# Substitutions in a minibinder against a Lolium exonuclease-domain protein

The starting design was an 87-residue minibinder that laid one β-strand alongside a strand of its target, a 3'-5' exonuclease domain-containing protein from Lolium.

Target sequence: MVNLARTLDFPRSEVYYDVMEKMNFKVVGLDCEFSDPRKGNQRAAVLQLSVAQHTLVFHIVHVDEVPQLLIDFLADKNIRFYDTAIHNDVNMLHTYGIIIPSAINLQQILQNPIPNKQTPSLYDLVNHYIGTSLEKKKMFSYKKNKPPKTVNELEEEALIFGWGDFPLSHKQLQYAALDARLGFELGRRHF

Starting binder sequence: MEFEVERLPDGRLILRAAPYTLRSPEATVFIRPEVWVSDEGYNFINRFEIRDRDGRVYLVALMRYLGPADLSLSDEEIVARAQELLR

Backbone model:
């Protein structure tokens, strides 16, 4: 993480770098977005890591090699990584040589607040434990839609299938950062 | 930091600063800084294209939430607020 953090913070982010060093990196929100399953074997396409007000969004599917410092950061047993269904993310990241021994499933450590629902979503947990009213957007049904497509429809389709495409849009970045930030907030508050 | 303002059809603003390049013994980094202003607030986004000593390329964004926004303000007032929040 030192070389990656120095590279990312090199420009003018001494305040950001100082915050990251002073922040307790023991709690990190983790999330992934996945490549289009219609275009081959699905992979983790985007890896997001969130601490406090900062979120790193790494377009992992486009790298030649994952930086060793990032691999070492994720492998640190003293850092707790929080997500819902985190086992899926860890499994998909394994093909990149990433091992996350302290990956903690929020669904296993927080009581399920939803009667008659077997598994709470991240948003169910956040809405209950933090007090928000967030809703996850409905899956886009690509089989029923025919051209022409508006700009908004293309942007919504990219939130489902466009994670392997460069560059990530503003909507994609906002979407990707939110879930990682929510994992951080729930993880932080559990302690 | 000076911004070019783009107002989107849905009322959001993108404040784009001039891109720049930094060089070190470890890497060359191309940086595209932006502030994205919406009903969710101000978000500072640095998009990095990093080329290391071995020629490997990394695509990274660092995002920082800066605080709530008032979209009824003029573009000039929104820019001034973004500059204050980045200070």
């Amino acid at each position: 993480m030192v070389n990656l953090a120095r590279t990312l913070d090199f420009p003018r982010s001494e305040v950001y770098y100082d915050v990251m060093e002073k922040m307790n990196f023991k709690v990190v929100g983790l999330d992934c977005e996945f490549s289009d399953p219609r275009k081959g074997n699905q992979r983790a396409a985007v890896l997001q890591l969130s601490v406090a007000q900062h979120t790193l969004v790494f377009h992992i599917v486009h790298v030649d090699e994952v930086p060793q410092l990032l691999i070492d950061f994720l492998a640190d047993k003293n850092i707790r990584f929080y997500d819902t269904a985190i086992h899926n993310d860890v499994n998909m990241l394994h093909t990149y040589g990433i091992i996350i021994p302290s990956a903690i499933n929020l669904q296993q450590i927080l009581q399920n607040p939803i009667p008659n629902k077997q598994t709470p979503s991240l948003y169910d947990l956040v809405n209950h434990y933090i007090g928000t009213s967030l809703e996850k957007k409905k899956m886009f049904s690509y089989k029923k839609n025919k051209p022409p497509k508006t700009v908004n429809e293309l942007e919504e389709e990219a939130l489902i299938f466009g994670w392997g495409d460069f560059p990530l849009s503003h909507k994609q970045l906002q979407y990707a950062a939110l879930d990682a930030r929510l994992g951080f907030e729930l993880g932080r508050r559990h302690f | 930091m000076e911004f070019e303002v783009e107002r989107l059809p849905d009322g959001r603003l993108i404040l784009r600063a001039a891109p720049y390049t930094l060089r070190s013994p470890e890497a060359t980094v191309f940086i595209r800084p932006e502030v994205w202003v919406s009903d969710e607030g101000y978000n500072f986004i640095n998009r990095f294209e990093i080329r290391d000593r071995d020629g490997r390329v990394y695509l990274v964004a660092l995002m920082r939430y800066l605080g709530p926004a008032d979209l009824s303000l003029s573009d000039e007032e929104i820019v001034a607020r973004a500059q204050e929040l980045l200070r």

The binder's sixth strand paired with the target through backbone hydrogen bonds from Leu59, Ala61, Met63 and Tyr65. Binder Tyr58, Val60 and Leu62 covered a hydrophobic patch around target Leu56 and Phe58. Binder Arg56 formed a salt bridge with target Glu65, and binder Trp36 rested on the target helix carrying His170 and Gln174.

All structures and binding changes were computed by a predictive model, and none was measured. Each variant was built from and compared with the incumbent, the best design up to that point.

## Y58E and L62Y

Combining Y58E with L62Y lowered predicted affinity. Binder Tyr58 had covered target Phe58, Val63 and Pro67, whereas glutamate reached only the valine. Binder Tyr62 left target Leu56 to hydrogen-bond with target His54, and the binder shifted. Reduced hydrophobic coverage was a plausible cause, though either substitution could have been responsible.

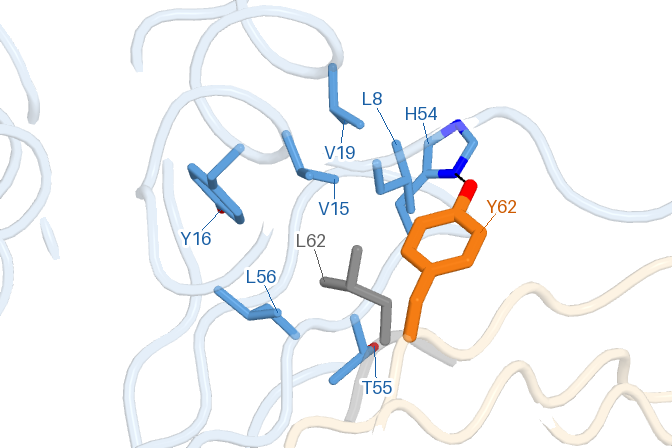
L62Y near target His54, Thr55 and Leu56, with the old side chain in gray, the new one in orange and target residues in blue. These views use one predicted model apiece and draw its polar contacts as dashes; a bond that most other predictions lack is treated as absent in the text.

## E40D and L62P

The variant carrying E40D and L62P ranked far lower. Binder Glu40 had hydrogen-bonded to target Gln174 and binder Leu62 had rested on target Leu56, but the variant could not be placed reliably. Proline fits poorly within a β-strand and may have distorted the pairing edge, although its effect was not isolated.

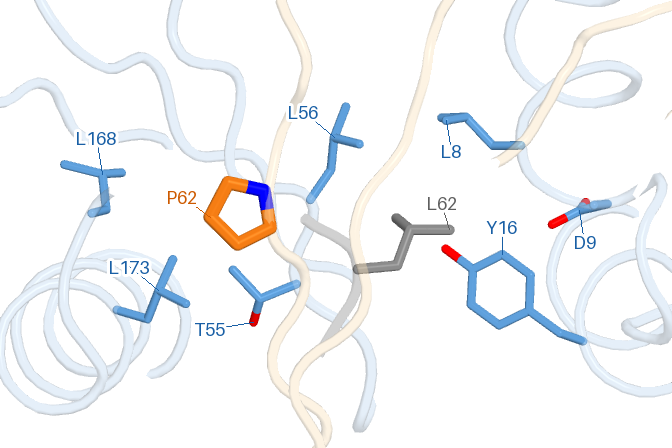
L62P, overlaid on the incumbent's pose, near target Thr55 and Leu56.

## F48L

With F48L, predicted affinity rose sharply, and this variant became the incumbent. Phe48, on the binder's fifth strand, had packed against target Leu8. Leucine made no consistent target contact, and binder Ile50 also lost touch with target Leu8. The contacts did not explain the gain; a smaller side chain may simply have fitted more easily.

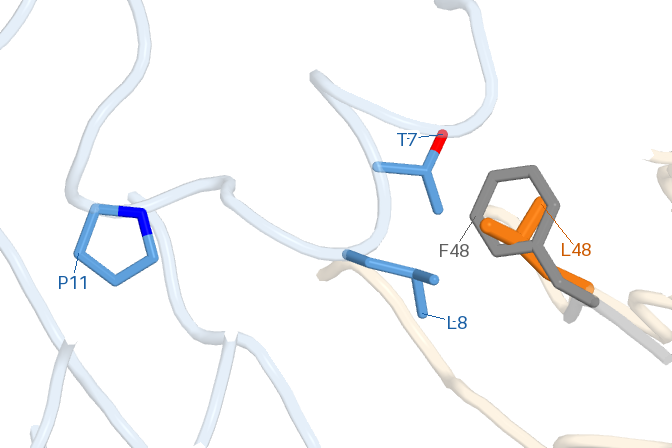
F48L beside target Thr7, Leu8 and Pro11.

## R56L

R56L caused a large fall in predicted affinity. The leucine, on the binder's sixth strand, still lay against target Glu65 but could not replace arginine's salt bridge, and the pose moved. Packing alone appeared insufficient beside this acidic residue.

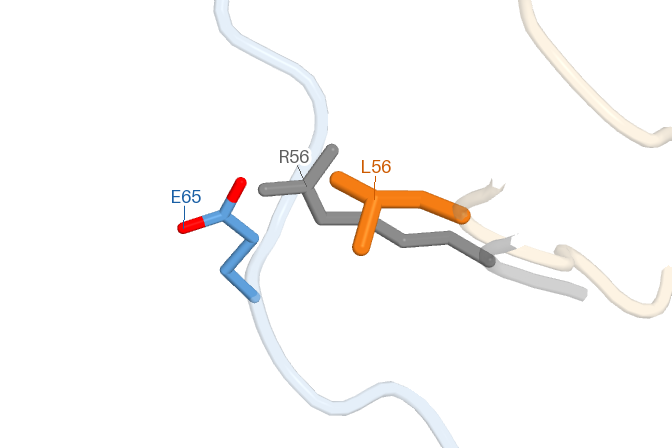
R56L opposite target Glu65.

## L48Y

L48Y ranked lower than the incumbent. Neither side chain held a stable target contact, so the cause was unclear. Together with the phenylalanine result, this suggested that binder position 48 accommodated leucine better than an aromatic ring.

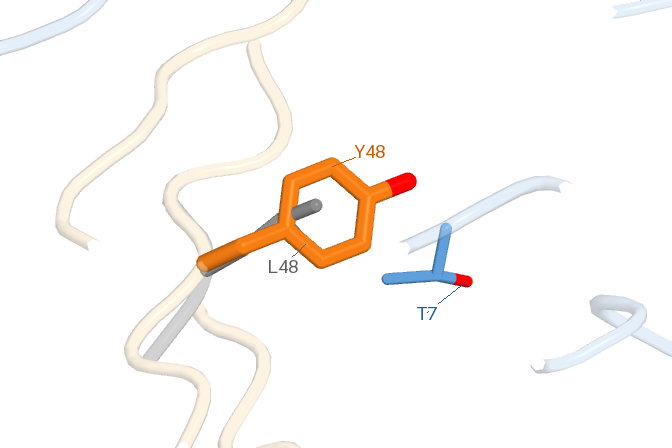
L48Y near target Thr7.

## V60L

V60L left predicted affinity essentially unchanged, and valine was retained. Both side chains extended from the pairing strand onto target Leu56 and Phe58. The binder shifted, and its Met63 gained contact with target Val57. The patch seemed to tolerate an extra carbon without rewarding it.

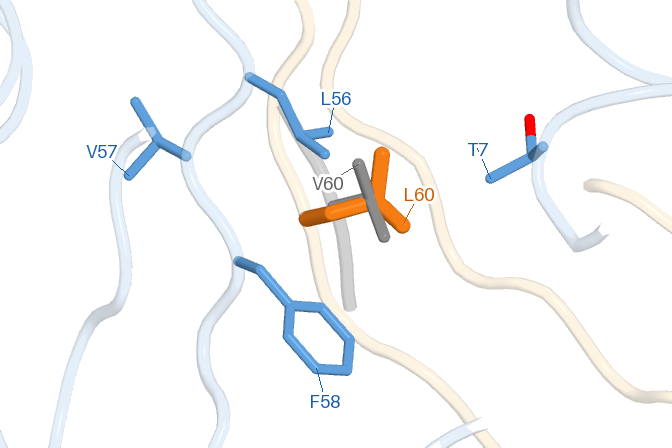
V60L over target Leu56, Val57 and Phe58.

## I45M

Predicted affinity fell steeply with I45M. Ile45, on the binder's fifth strand, had packed against target Leu173; methionine kept that contact and also reached target His170. The contacts thus left the loss unexplained, though β-branched isoleucine may have supported the strand better than flexible methionine.

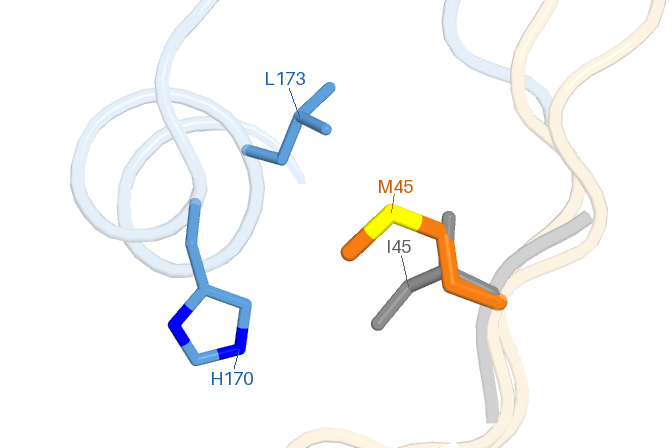
I45M beside target His170 and Leu173.

## Y58E and L59A

Together, Y58E and L59A ranked far lower. Glutamate again gave up target Phe58 and Pro67. Alanine kept the backbone hydrogen bond to target His59 and the contact with target Phe166, but lost target His62. The pose changed, and binder Arg56 stopped packing against target Glu65. Backbone pairing apparently could not compensate for reduced side-chain coverage.

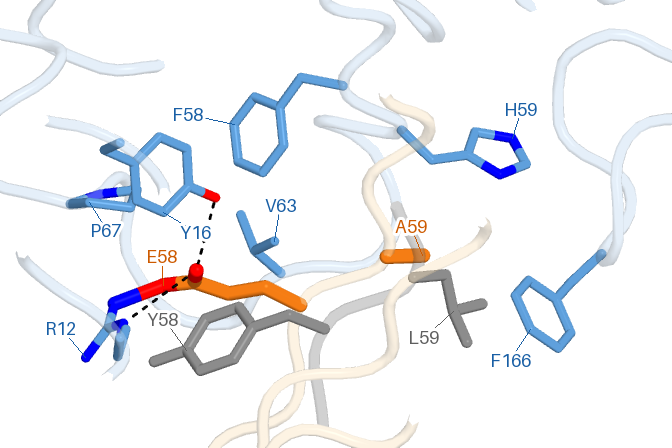
Y58E and L59A near target Phe58, His59, Val63, Pro67 and Phe166.

## R47W

R47W reduced predicted affinity. Arg47, on the binder's fifth strand, had donated a hydrogen bond to the backbone of target Leu168. Tryptophan instead leaned on target Leu173, while binder Arg56 lost its packing against target Glu65. The new nonpolar contact probably did not repay these losses.

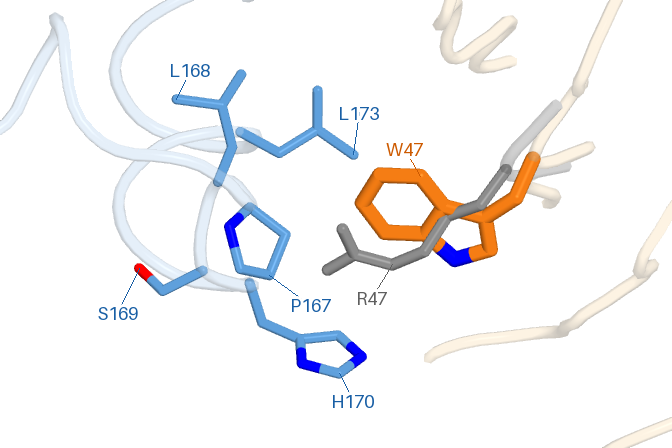
R47W near target Leu168 and Leu173.

## A61L, L62A and R64K

The triple substitution A61L, L62A and R64K ranked far below the incumbent and yielded no dependable binding geometry. Previously, binder Ala61 had contacted target Leu173, binder Leu62 target Leu56, and binder Arg64 target Gln53 and His54. Leucine may have crowded a space suited to alanine, but the three effects could not be separated.

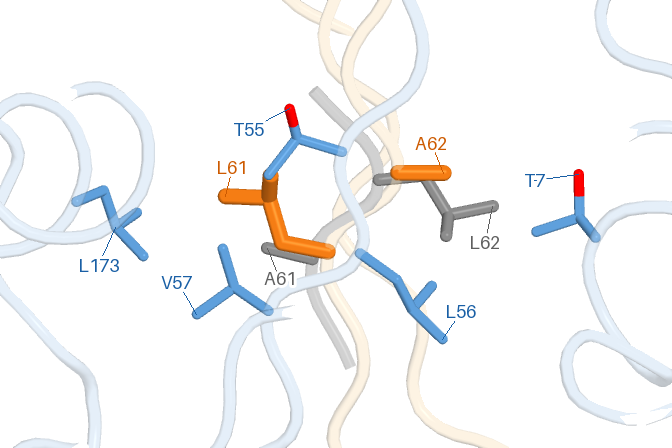
A61L and L62A near target Leu56, Val57 and Leu173.

## L22W and L62F

Predicted affinity fell when L22W was paired with L62F. Leu22, on the binder's third strand, had no persistent target contact in the incumbent, and tryptophan only grazed target Thr7. Binder Phe62 met target Leu56 just as leucine had. The rings seemed to add bulk with little new packing.

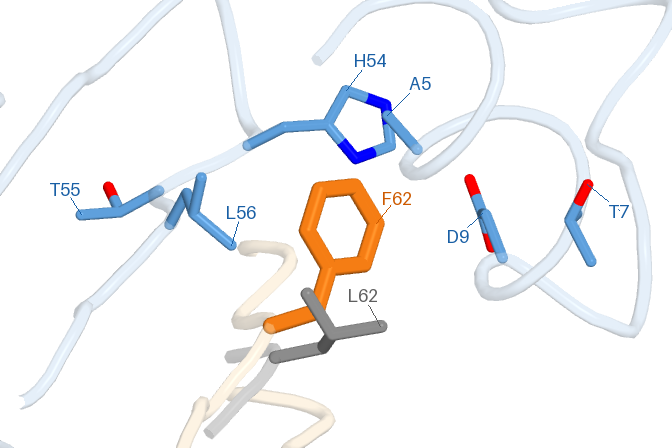
L62F beside target His54, Thr55 and Leu56.

## E40S, V57M and R64Y

A variant with E40S, V57M and R64Y ranked lower. Serine removed the binder loop's faint contact with target Gln174, and methionine only brushed target His62 and Val63. Tyrosine preserved packing against target Gln53 and His54 and added a hydrogen bond to the former. Further contacts appeared at target Leu4 and Leu8, so the contacts offered no clear reason for the decline.

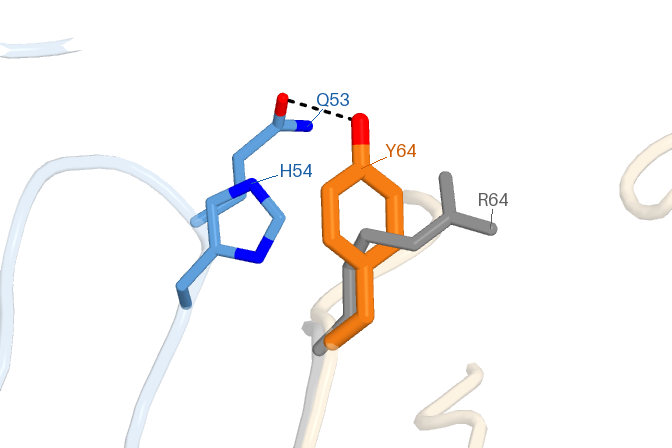
R64Y beside target Gln53 and His54.

## R64H

On its own, R64H lowered predicted affinity. Histidine contacted target Gln53 and His54, as arginine had. Arginine's length or charge may have suited this end of the pairing strand, but the contacts did not distinguish the two.

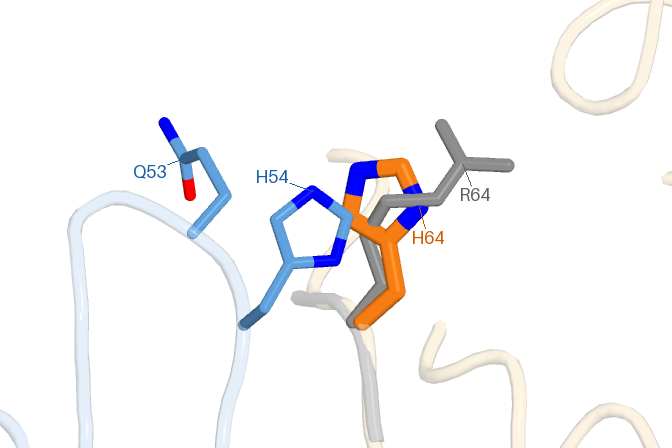
R64H beside target Gln53 and His54.

## E34S, E49M and L62N

The combination of E34S, E49M and L62N ranked higher and became the incumbent. Ser34, on the binder's fourth strand, hydrogen-bonded to target His170, which glutamate had no longer engaged. Binder Met49 lost a marginal contact with target Phe166, and binder Asn62 only skimmed target Thr7, Thr55 and Leu56.

Elsewhere, binder Trp36 and Glu40 gained interactions with target Gln174, and binder Ile50 returned to target Leu8. Closer engagement of the target helix may have outweighed lighter packing at position 62, although no single substitution could be credited.

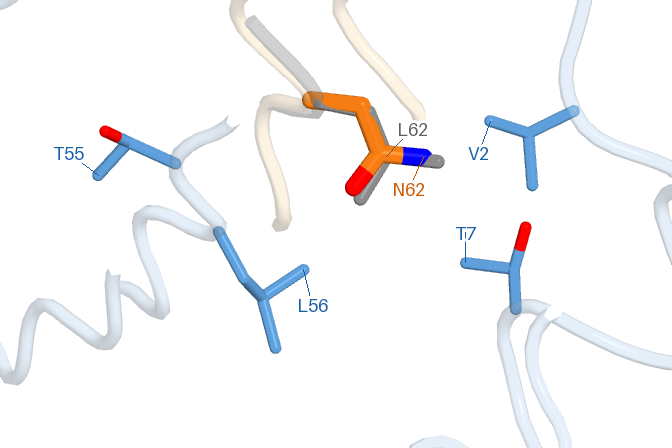
L62N near target Thr7, Thr55 and Leu56.

## R12E and R56K

R12E with R56K sent predicted affinity sharply down. Arg12, on the binder's second strand, had formed a salt bridge with target Glu155, which the charge reversal removed. Binder Lys56 kept the salt bridge to target Glu65 but lacked arginine's packing, and several other contacts rearranged. Weaker engagement of either acidic site could have contributed.

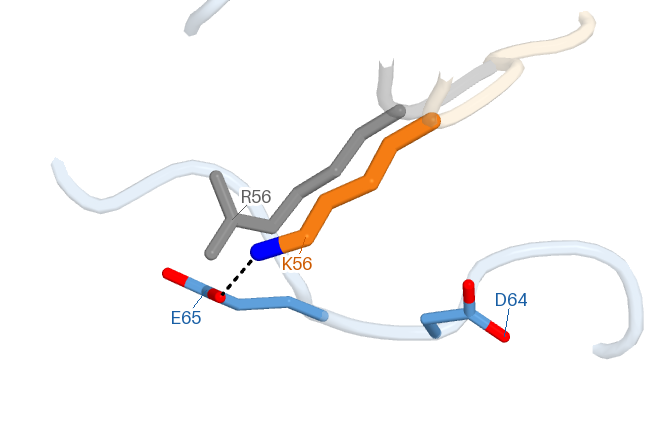
R56K near target Asp64 and Glu65.

## E40P and F44Q

The E40P and F44Q variant ranked much lower, and its placement on the target was uncertain. Binder Glu40 had rested on target Gln174, whereas binder Phe44, on the fifth strand, had no regular target contact. Proline may have reshaped the loop, or glutamine may have weakened the binder's own fold.

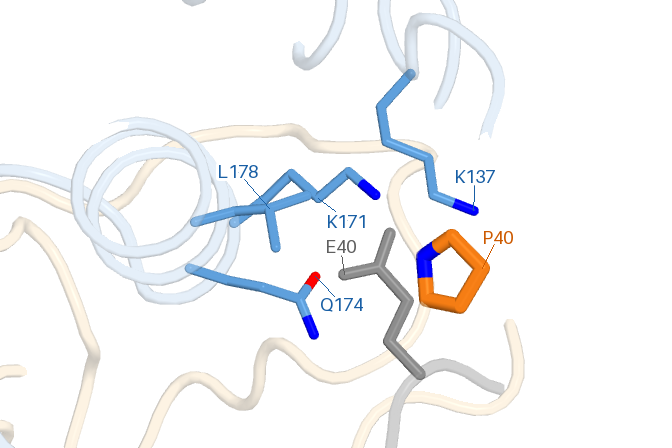
E40P, overlaid on the incumbent's pose, near target Lys171, Gln174 and Leu178.

## N62L and M63V

Predicted affinity rose with N62L and M63V, and both were carried forward. The restored leucine again packed against target Leu56. Binder Val63 kept the backbone hydrogen bond to target Thr55 and the contact with target Ala177, but lacked methionine's reach to target Val57 and Leu173. Binder Trp36 gained target Lys171, and binder Ile45 gained target His170. Renewed hydrophobic packing and valine's preference for strands could both have helped.

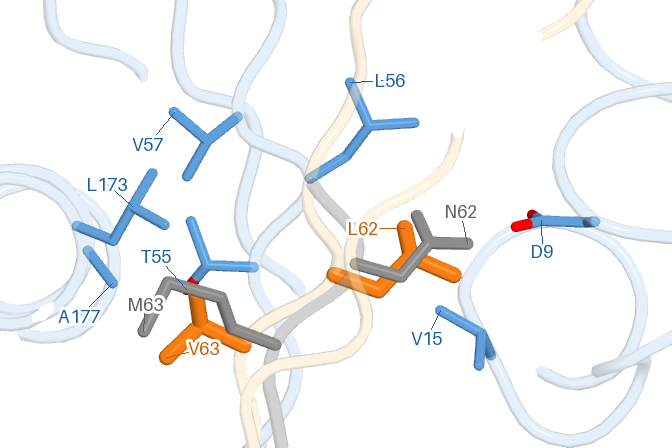
N62L and M63V near target Thr55, Leu56, Val57 and Ala177.

## L22G and I50L

Introducing L22G and I50L produced a large drop in predicted affinity, with no reliably modelled pose. Binder Ile50 had packed against target Leu8, while binder Leu22 had made no lasting target contact. Both replacements favor strands less than the residues they displaced, so a less stable binder sheet was one possible explanation.

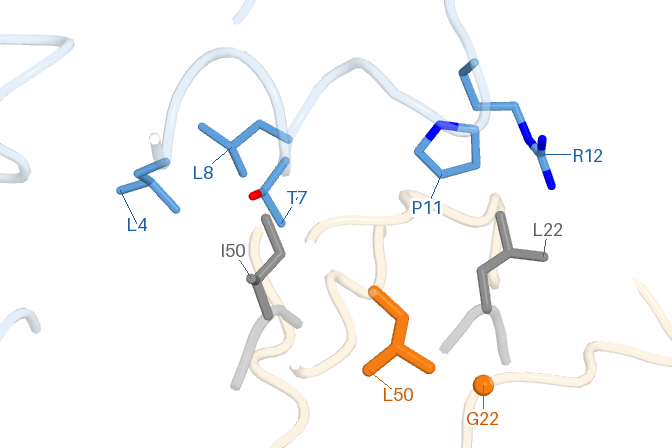
L22G and I50L, overlaid on the incumbent's pose, near target Leu4, Thr7, Leu8 and Pro11.

## Final design and target preferences

The best design overall was the N62L and M63V variant, which ranked far above the start and had a confidently predicted interface. Its net substitutions were E34S, F48L, E49M and M63V.

Final binder sequence: MEFEVERLPDGRLILRAAPYTLRSPEATVFIRPSVWVSDEGYNFINRLMIRDRDGRVYLVALVRYLGPADLSLSDEEIVARAQELLR

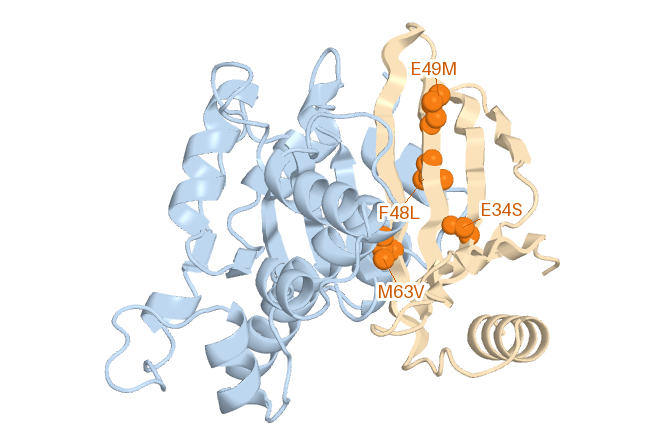
The final complex, with the target in pale blue, the binder in pale orange and side chains differing from the start as orange spheres.

The predictions favored a binder strand whose positions 59, 61, 63 and 65 paired with the target backbone. Its side chains were largely hydrophobic: tyrosine at 58, valine or leucine at 60 and leucine at 62 over target Leu56 and Phe58, with leucine at 59, alanine at 61 and valine at 63 on the opposite face. Position 62 also accepted asparagine in one combination.

Around this strand, the preferred binder placed Arg56 and Arg12 against target Glu65 and Glu155, Arg47 at the backbone of target Leu168, and Arg64 beside target His54. It met the target helix with hydrogen-bonding Ser34 and Glu40 and hydrophobic Trp36 and Ile45. Leucine in place of phenylalanine at binder position 48 gave the only gain traceable to one substitution.

Single substitutions argued against aromatic rings at binder positions 47 and 48, methionine at 45, leucine at 56 and histidine at 64. Less directly, the combined variants suggested avoiding glutamate at 12 or 58, extra bulk at 61 or 62, proline at 40 or 62, and glycine at 22.